# Designing a nanobody against a DUF4926 domain-containing protein

The target is a DUF4926 domain-containing protein from the Telluria group.

Target sequence: MQVNDQVQLKKVAEGDEESLGRAGLVVKVVGRDDDPEQVCTVDLDETPTHHSGQVEVLTTDLTFLGR

Starting nanobody, numbered sequentially rather than by an antibody scheme: QVQLQESGGGLVQAGGSLRLSCAASERISSFLRMGWFRQGPGKEREFAAAISLASGDTYYADSVKGRFTISRDNDKNTVYLQMNSLKPDDTAVYYCAARRYASIIYDLGENAYDYWGQGTQVTVSS

Structure prediction before any mutation:
């Protein structure tokens, strides 16, 4: 993942299933691209049910949408 | 199943020090964040300290800043809480917690944590 990649959540905590598929832009990356422990900060878009905000998330919990 | 095991609690005099340990059954680098919460007698459980395992950034409750230090040892799958200058008000059960799934960066509340230890008692005598 790189800064400004467009992504969406593909894994969330049990009980947070309404957050699945929320999309946003990567604003920070920690770790290498080939590291399964790479972490992104994602600026998630507002939805009717969720305020926008920055989340910390494992890259493996994201779907890449575009650059 | 992720398991977290606290140790290092006990009885200490005011002004003393203790170091708590939290051993994880998995690599701690696979978590986003680990932290400590505490629950005093007749009180709600409250945030004490956290560390982001990717960035190493640390977070502290105002009541413990300057006295408590959170750290980690990835090789031992362990997070530590060094508690100095202990006061009777620090008496509590201390819980280790770990964050696996996406959450708001500045959310320090217990709902941001997915896994919990059983707790270790810290008693500070006057």
């Amino acid at each position: 993942m790189q800064v400004n990649d467009q992504v969406q959540l593909k894994k969330v905590a049990e009980g947070d299933e309404e957050s699945l598929g929320r999309a946003g832009l990567v604003v920070k990356v920690v770790g290498r691209d080939d590291d399964p422990e790479q972490v992104c900060t994602v600026d998630l878009d507002e939805t009717p049910t969720h305020h926008s905000g920055q989340v910390e998330v494992l890259t493996t919990d994201l779907t890449f949408l575009g650059r | 199943q992720v398991q977290l095991q606290e140790s290092g609690g006990g009885l200490v005099q005011a002004g003393g020090s203790l170091r708590l340990s939290c051993a994880a059954s998995e690599r701690i680098s696979s978590f986003l964040r680990m932290g400590w919460f505490r629950q005093g007698p007749g009180k709600e459980r409250e945030f004490a300290a956290a560390i982001s395992l990717a960035s190493g950034d640390t977070y502290y409750a105002d009541s413990v800043k300057g006295r408590f230090t959170i750290s980690r040892d990835n090789d031992k799958n362990t997070v530590y809480l060094q508690m100095n200058s202990l006061k009777p008000d620090d008496t509590a059960v201390y819980y280790c917690a770990a964050r696996r799934y996406a959450s708001i960066i500045y959310d320090l509340g217990e709902n941001a944590y997915d896994y919990w230890g059983q707790g270790t008692q810290v008693t500070v005598s006057s």

Every structure here is predicted, and every binding outcome is computed from those structures rather than measured.

## CDR1 and the base of CDR3

Is predicted binding preserved when the nanobody carries S30L? No, it is reduced. In CDR1, S30 only grazes the target's E37 and L58, whereas leucine rests against E37 and the binder shifts. CDR3 picks up contacts with the target's K11, A13 and D16, but loses its packing on G53 and its backbone hydrogen bonds to Q54 and E56. That pairing along a target strand seems worth more than what replaces it.

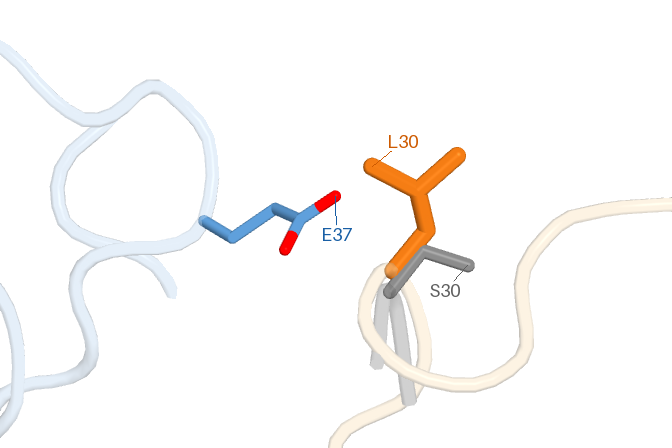
S30L beside the target's E37, with the old side chain in gray, the new one in orange and target residues in blue. Here and below, any dashes link polar atoms that lie close in one sampled model; the text follows the consensus of the predictions, so the two can differ.

Does D114Y, in CDR3, help or hurt in the prediction, or is it neutral? It hurts badly. The aspartate merely brushes the target's A13, yet with tyrosine the binder has no reliable placement. So faint a contact does not explain the loss, though the aspartate may support the loop's shape.

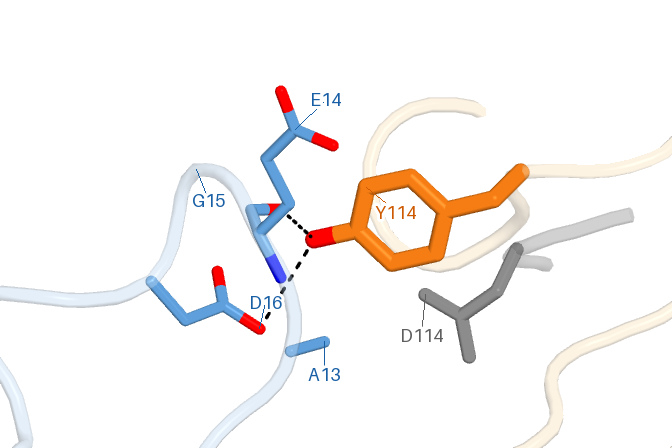
D114Y with the target's A13, E14, G15 and D16.

Does the L32W candidate have less predicted affinity than the best design so far, still the starting one? Yes, far less. L32 of CDR1 nestles against the target's V39, E56, V57 and L58, and with tryptophan no convincing complex forms. This largely nonpolar patch may lack room for a rigid double ring.

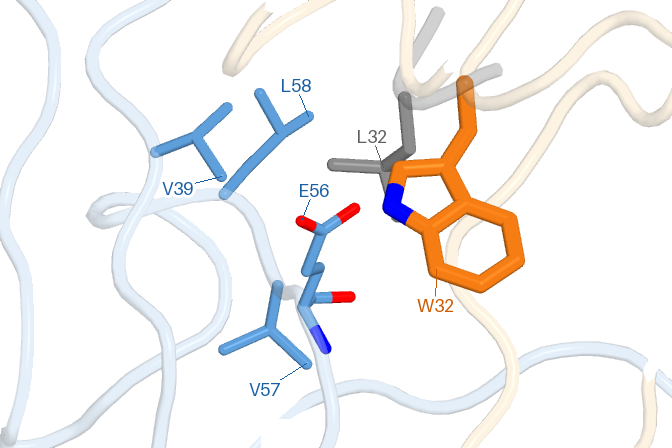
L32W with the target's V39, E56, V57 and L58.

Suppose R27H were present in CDR1: would the nanobody be expected to bind more poorly? Yes, it would. Arginine forms a salt bridge with the target's E37, while histidine keeps no steady contact with the target. Being shorter and mostly uncharged, it probably cannot stand in as a partner for the glutamate.

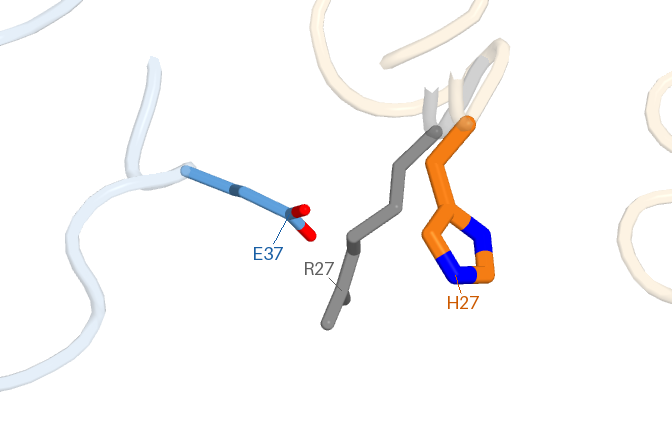
R27H with the target's E37.

Does predicted binding survive R100I, in CDR3? No, it falls sharply. R100 lies against the target's L58 and forms a salt bridge with D61, despite the like charge of the target's K11 nearby. With isoleucine, the binder's position becomes uncertain. Removing the possible repulsion apparently cannot make up for losing arginine's reach and charge.

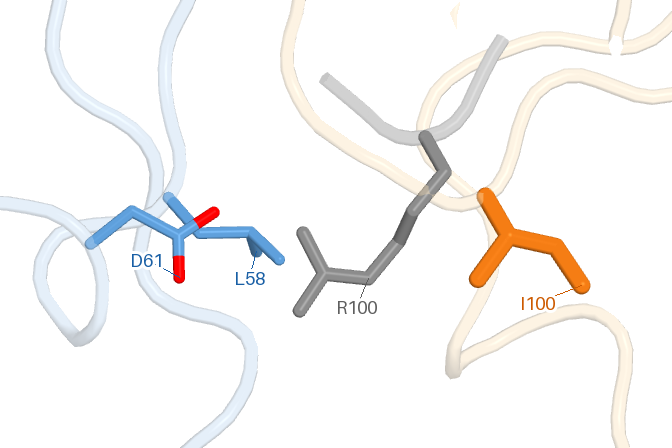
R100I with the target's L58 and D61.

How does L32F rate in the prediction? It does serious harm. Leucine's fit against the target's V39, E56, V57 and L58 gives way to a complex that cannot be modelled with confidence. Phenylalanine is hydrophobic too, so the result suggests that shape matters here.

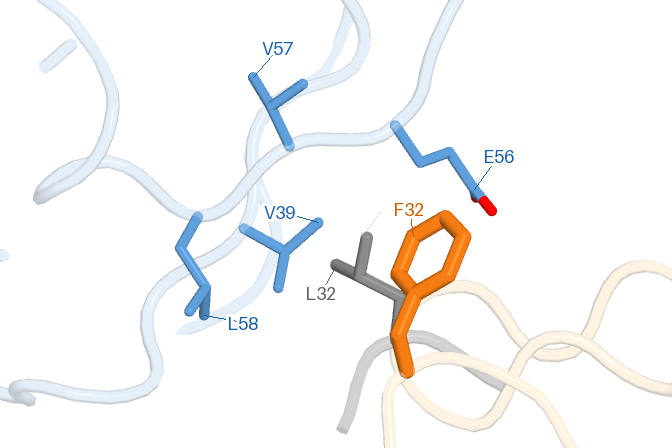
L32F with the target's V39, E56, V57 and L58.

Does R27G retain less computed affinity than the best design so far? Yes, much less. Glycine has no side chain to pair with the target's E37, and no dependable binding position emerges. Histidine also loses that salt bridge at a smaller cost, so glycine may additionally make CDR1 too flexible.

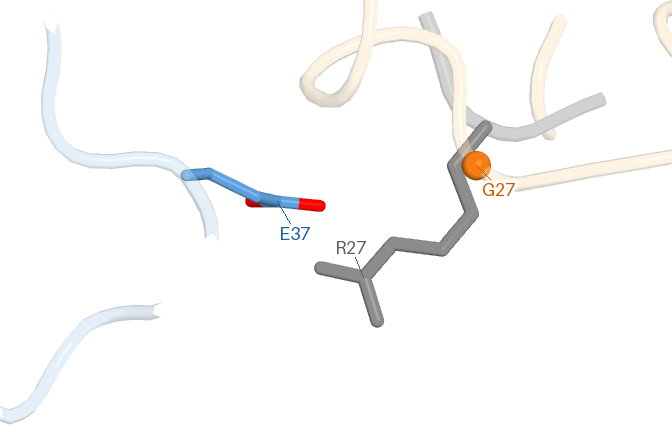
R27G with the target's E37.

## Side chains facing the target's strands

Suppose CDR2 carried A54L: would the predicted binding be poorer? Yes, by a wide margin. Alanine's methyl group sits against the target's V30 and V39, but the leucine candidate finds no trustworthy fit. Although valines make good hydrophobic partners, the space beside them is probably too tight for a larger group.

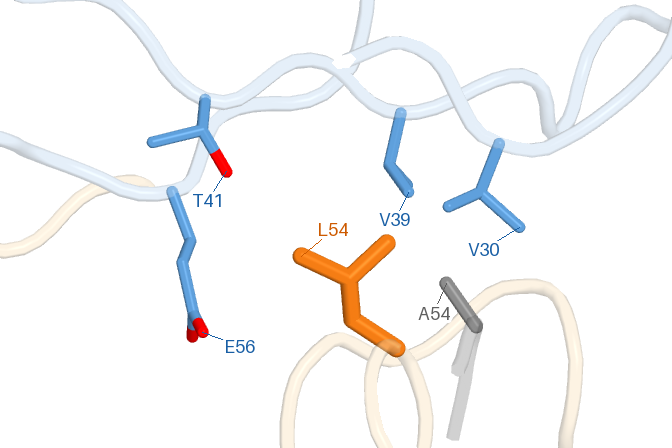
A54L with the target's V30, V39, T41 and E56.

Is modelled binding maintained with A102R, in CDR3? No, it is greatly reduced. Alanine touches the target's V55 and V57, and with arginine the docking becomes unreliable. A long, charged side chain is likely both too large and too polar for this spot.

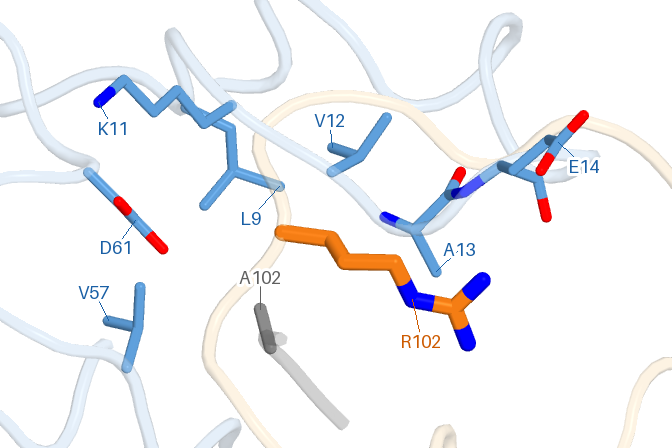
A102R laid onto the earlier design's pose, with the target's L9, K11, V12, A13, E14, V57 and D61.

Is L32H predicted to help, hurt or change nothing? It hurts severely. Histidine puts a polar ring where leucine meets the target's V39, E56, V57 and L58, and the complex is left in doubt. Like the larger rings, it seems a poor substitute for a branched aliphatic chain.

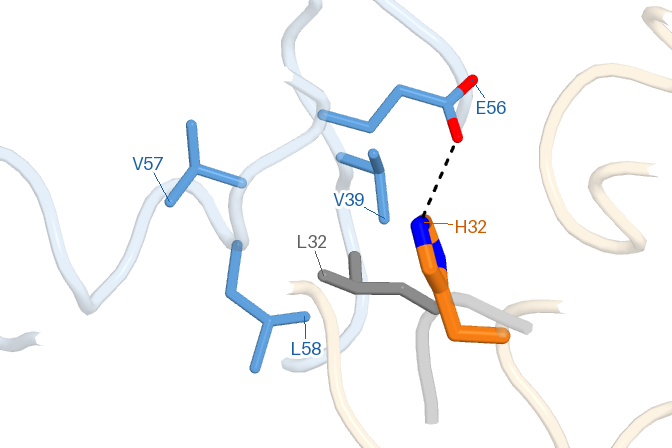
L32H with the target's V39, E56, V57 and L58.

Is R100Y expected to have less affinity than the best design so far? Yes, far less. The candidate has no well-defined position on the target. Tyrosine could in principle cover the target's L58, but like isoleucine it cannot form a salt bridge with D61, which points to the charge as important.

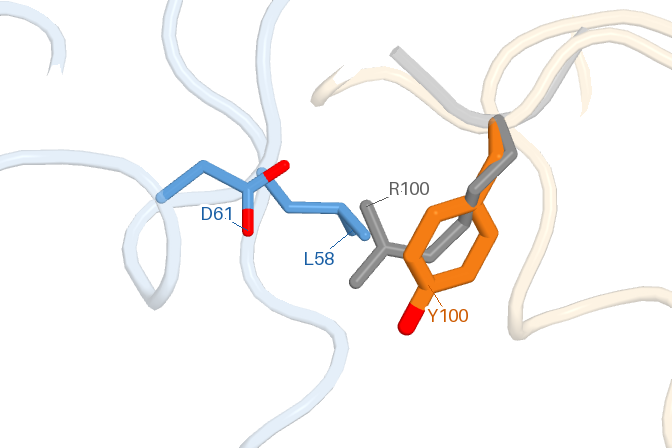
R100Y laid onto the earlier design's pose, with the target's L58 and D61.

## CDR3 from Y101 to I104

Suppose S103A were present: would the nanobody be a poorer binder in the prediction? No, a better one. Serine and alanine make the same backbone hydrogen bond with the target's E56, so the contacts do not explain the gain. Alanine may simply sit more comfortably than a hydroxyl-bearing residue near the target's V55. This candidate becomes the best design so far.

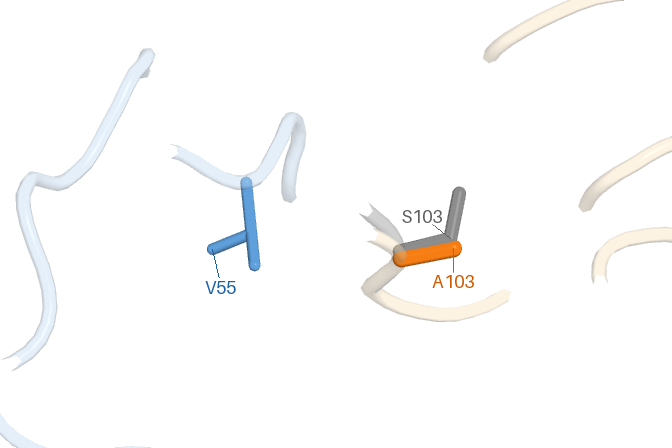
S103A with the target's V55.

Is predicted binding preserved when I104Y is added to that design? It is preserved and improved. Isoleucine lies against the target's G53 and V55. Tyrosine keeps those contacts and adds hydrogen bonds to the target's R22 and the backbone of H51, while the binder's A102 now touches the target's L9. A ring tipped with a hydroxyl appears well suited to a nonpolar surface bordered by polar groups. The best design so far now carries S103A and I104Y.

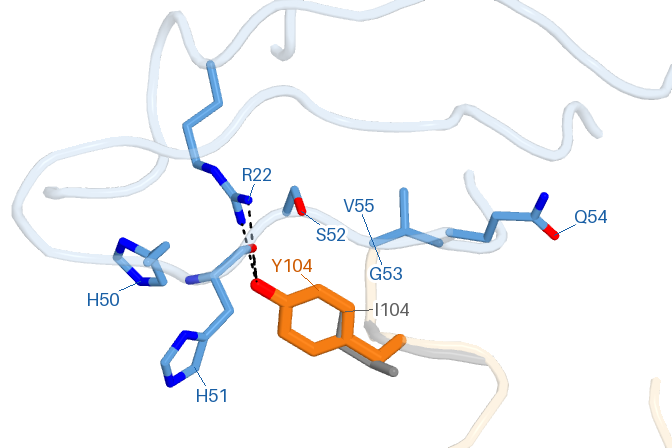
I104Y with the target's R22, H50, H51, S52, G53, Q54 and V55.

What is the predicted effect of Y101L on this design? It hurts greatly. Tyrosine covers the target's V12 and A13, whereas leucine meets K11 and A13. The binder's R100 is no longer close to the target's K11 and loses its salt bridge with D61, and the binder's L32 loses touch with the target's E56. The ring may therefore help hold other interface residues in position.

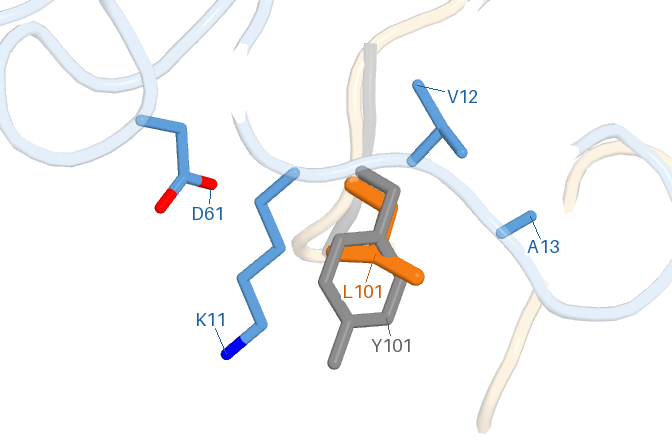
Y101L with the target's K11, V12, A13 and D61.

## Around the target's E56

Does L32K leave less computed affinity than the best design so far? Yes, a great deal less. Leucine's contacts with the target's V39, E56, V57 and L58 are replaced by no credible arrangement. Lysine might seem a match for E56, but its charge would also lie among nonpolar side chains. Together with the ring substitutions, this suggests that the site needs both leucine's shape and its hydrophobicity.

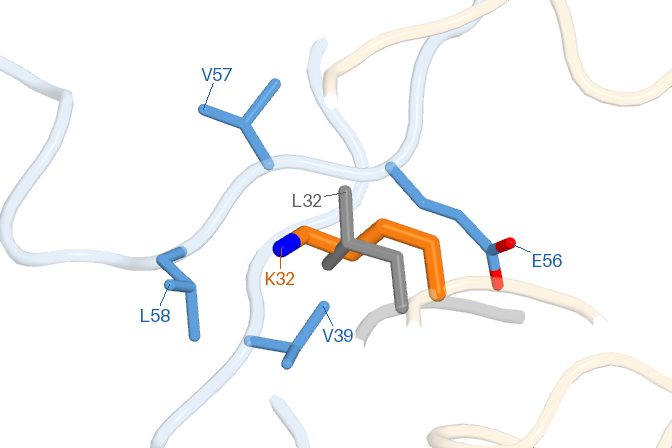
L32K with the target's V39, E56, V57 and L58.

Suppose CDR2 carried S52R: would predicted binding suffer? No, it would be about as good as before. Serine's hydrogen bond to the target's E56 becomes a salt bridge. The binder's R33 already pairs with that glutamate, so another positive charge may add little. The mutation is not carried forward.

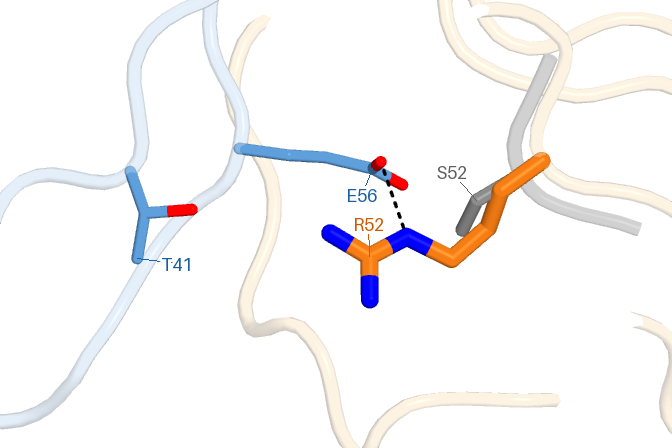
S52R with the target's T41 and E56.

## What the target wants from a binder

The best design overall carries S103A and I104Y. Its interface is modelled with confidence, and it is predicted to bind far better than the starting nanobody.

Final sequence: QVQLQESGGGLVQAGGSLRLSCAASERISSFLRMGWFRQGPGKEREFAAAISLASGDTYYADSVKGRFTISRDNDKNTVYLQMNSLKPDDTAVYYCAARRYAAYIYDLGENAYDYWGQGTQVTVSS

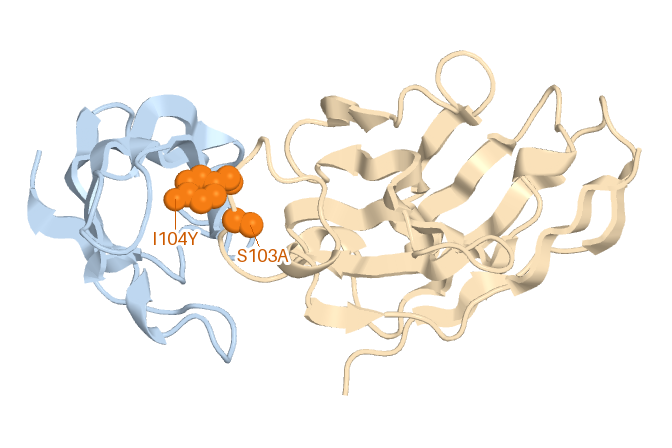
The final complex, with the target in pale blue, the binder in pale orange and the side chains that differ from the start as orange spheres.

The predictions favor a CDR3 that pairs with the target's strand, through backbone hydrogen bonds from binder positions 103 and 105 to E56 and Q54. Alanine is preferred to serine at 103. Tyrosine is preferred at 104, where it reaches the target's R22 and H51, and at 101, where it covers V12 and A13.

The target's nonpolar patches appear to want a close fit: leucine at binder position 32, and small alanines at 54 and 102. Its acidic residues are met by the binder's R27 at E37, R100 at D61 and R33 at E56, although R33 is untested. Binder position 52 accepts serine or arginine.

The predictions argue against rings or a positive charge at binder position 32, bulk at 54 or 102, and giving up the arginines at 27 and 100. Even the binder's S30 and D114, which hardly meet the target, fare better than the larger residues tried in their place.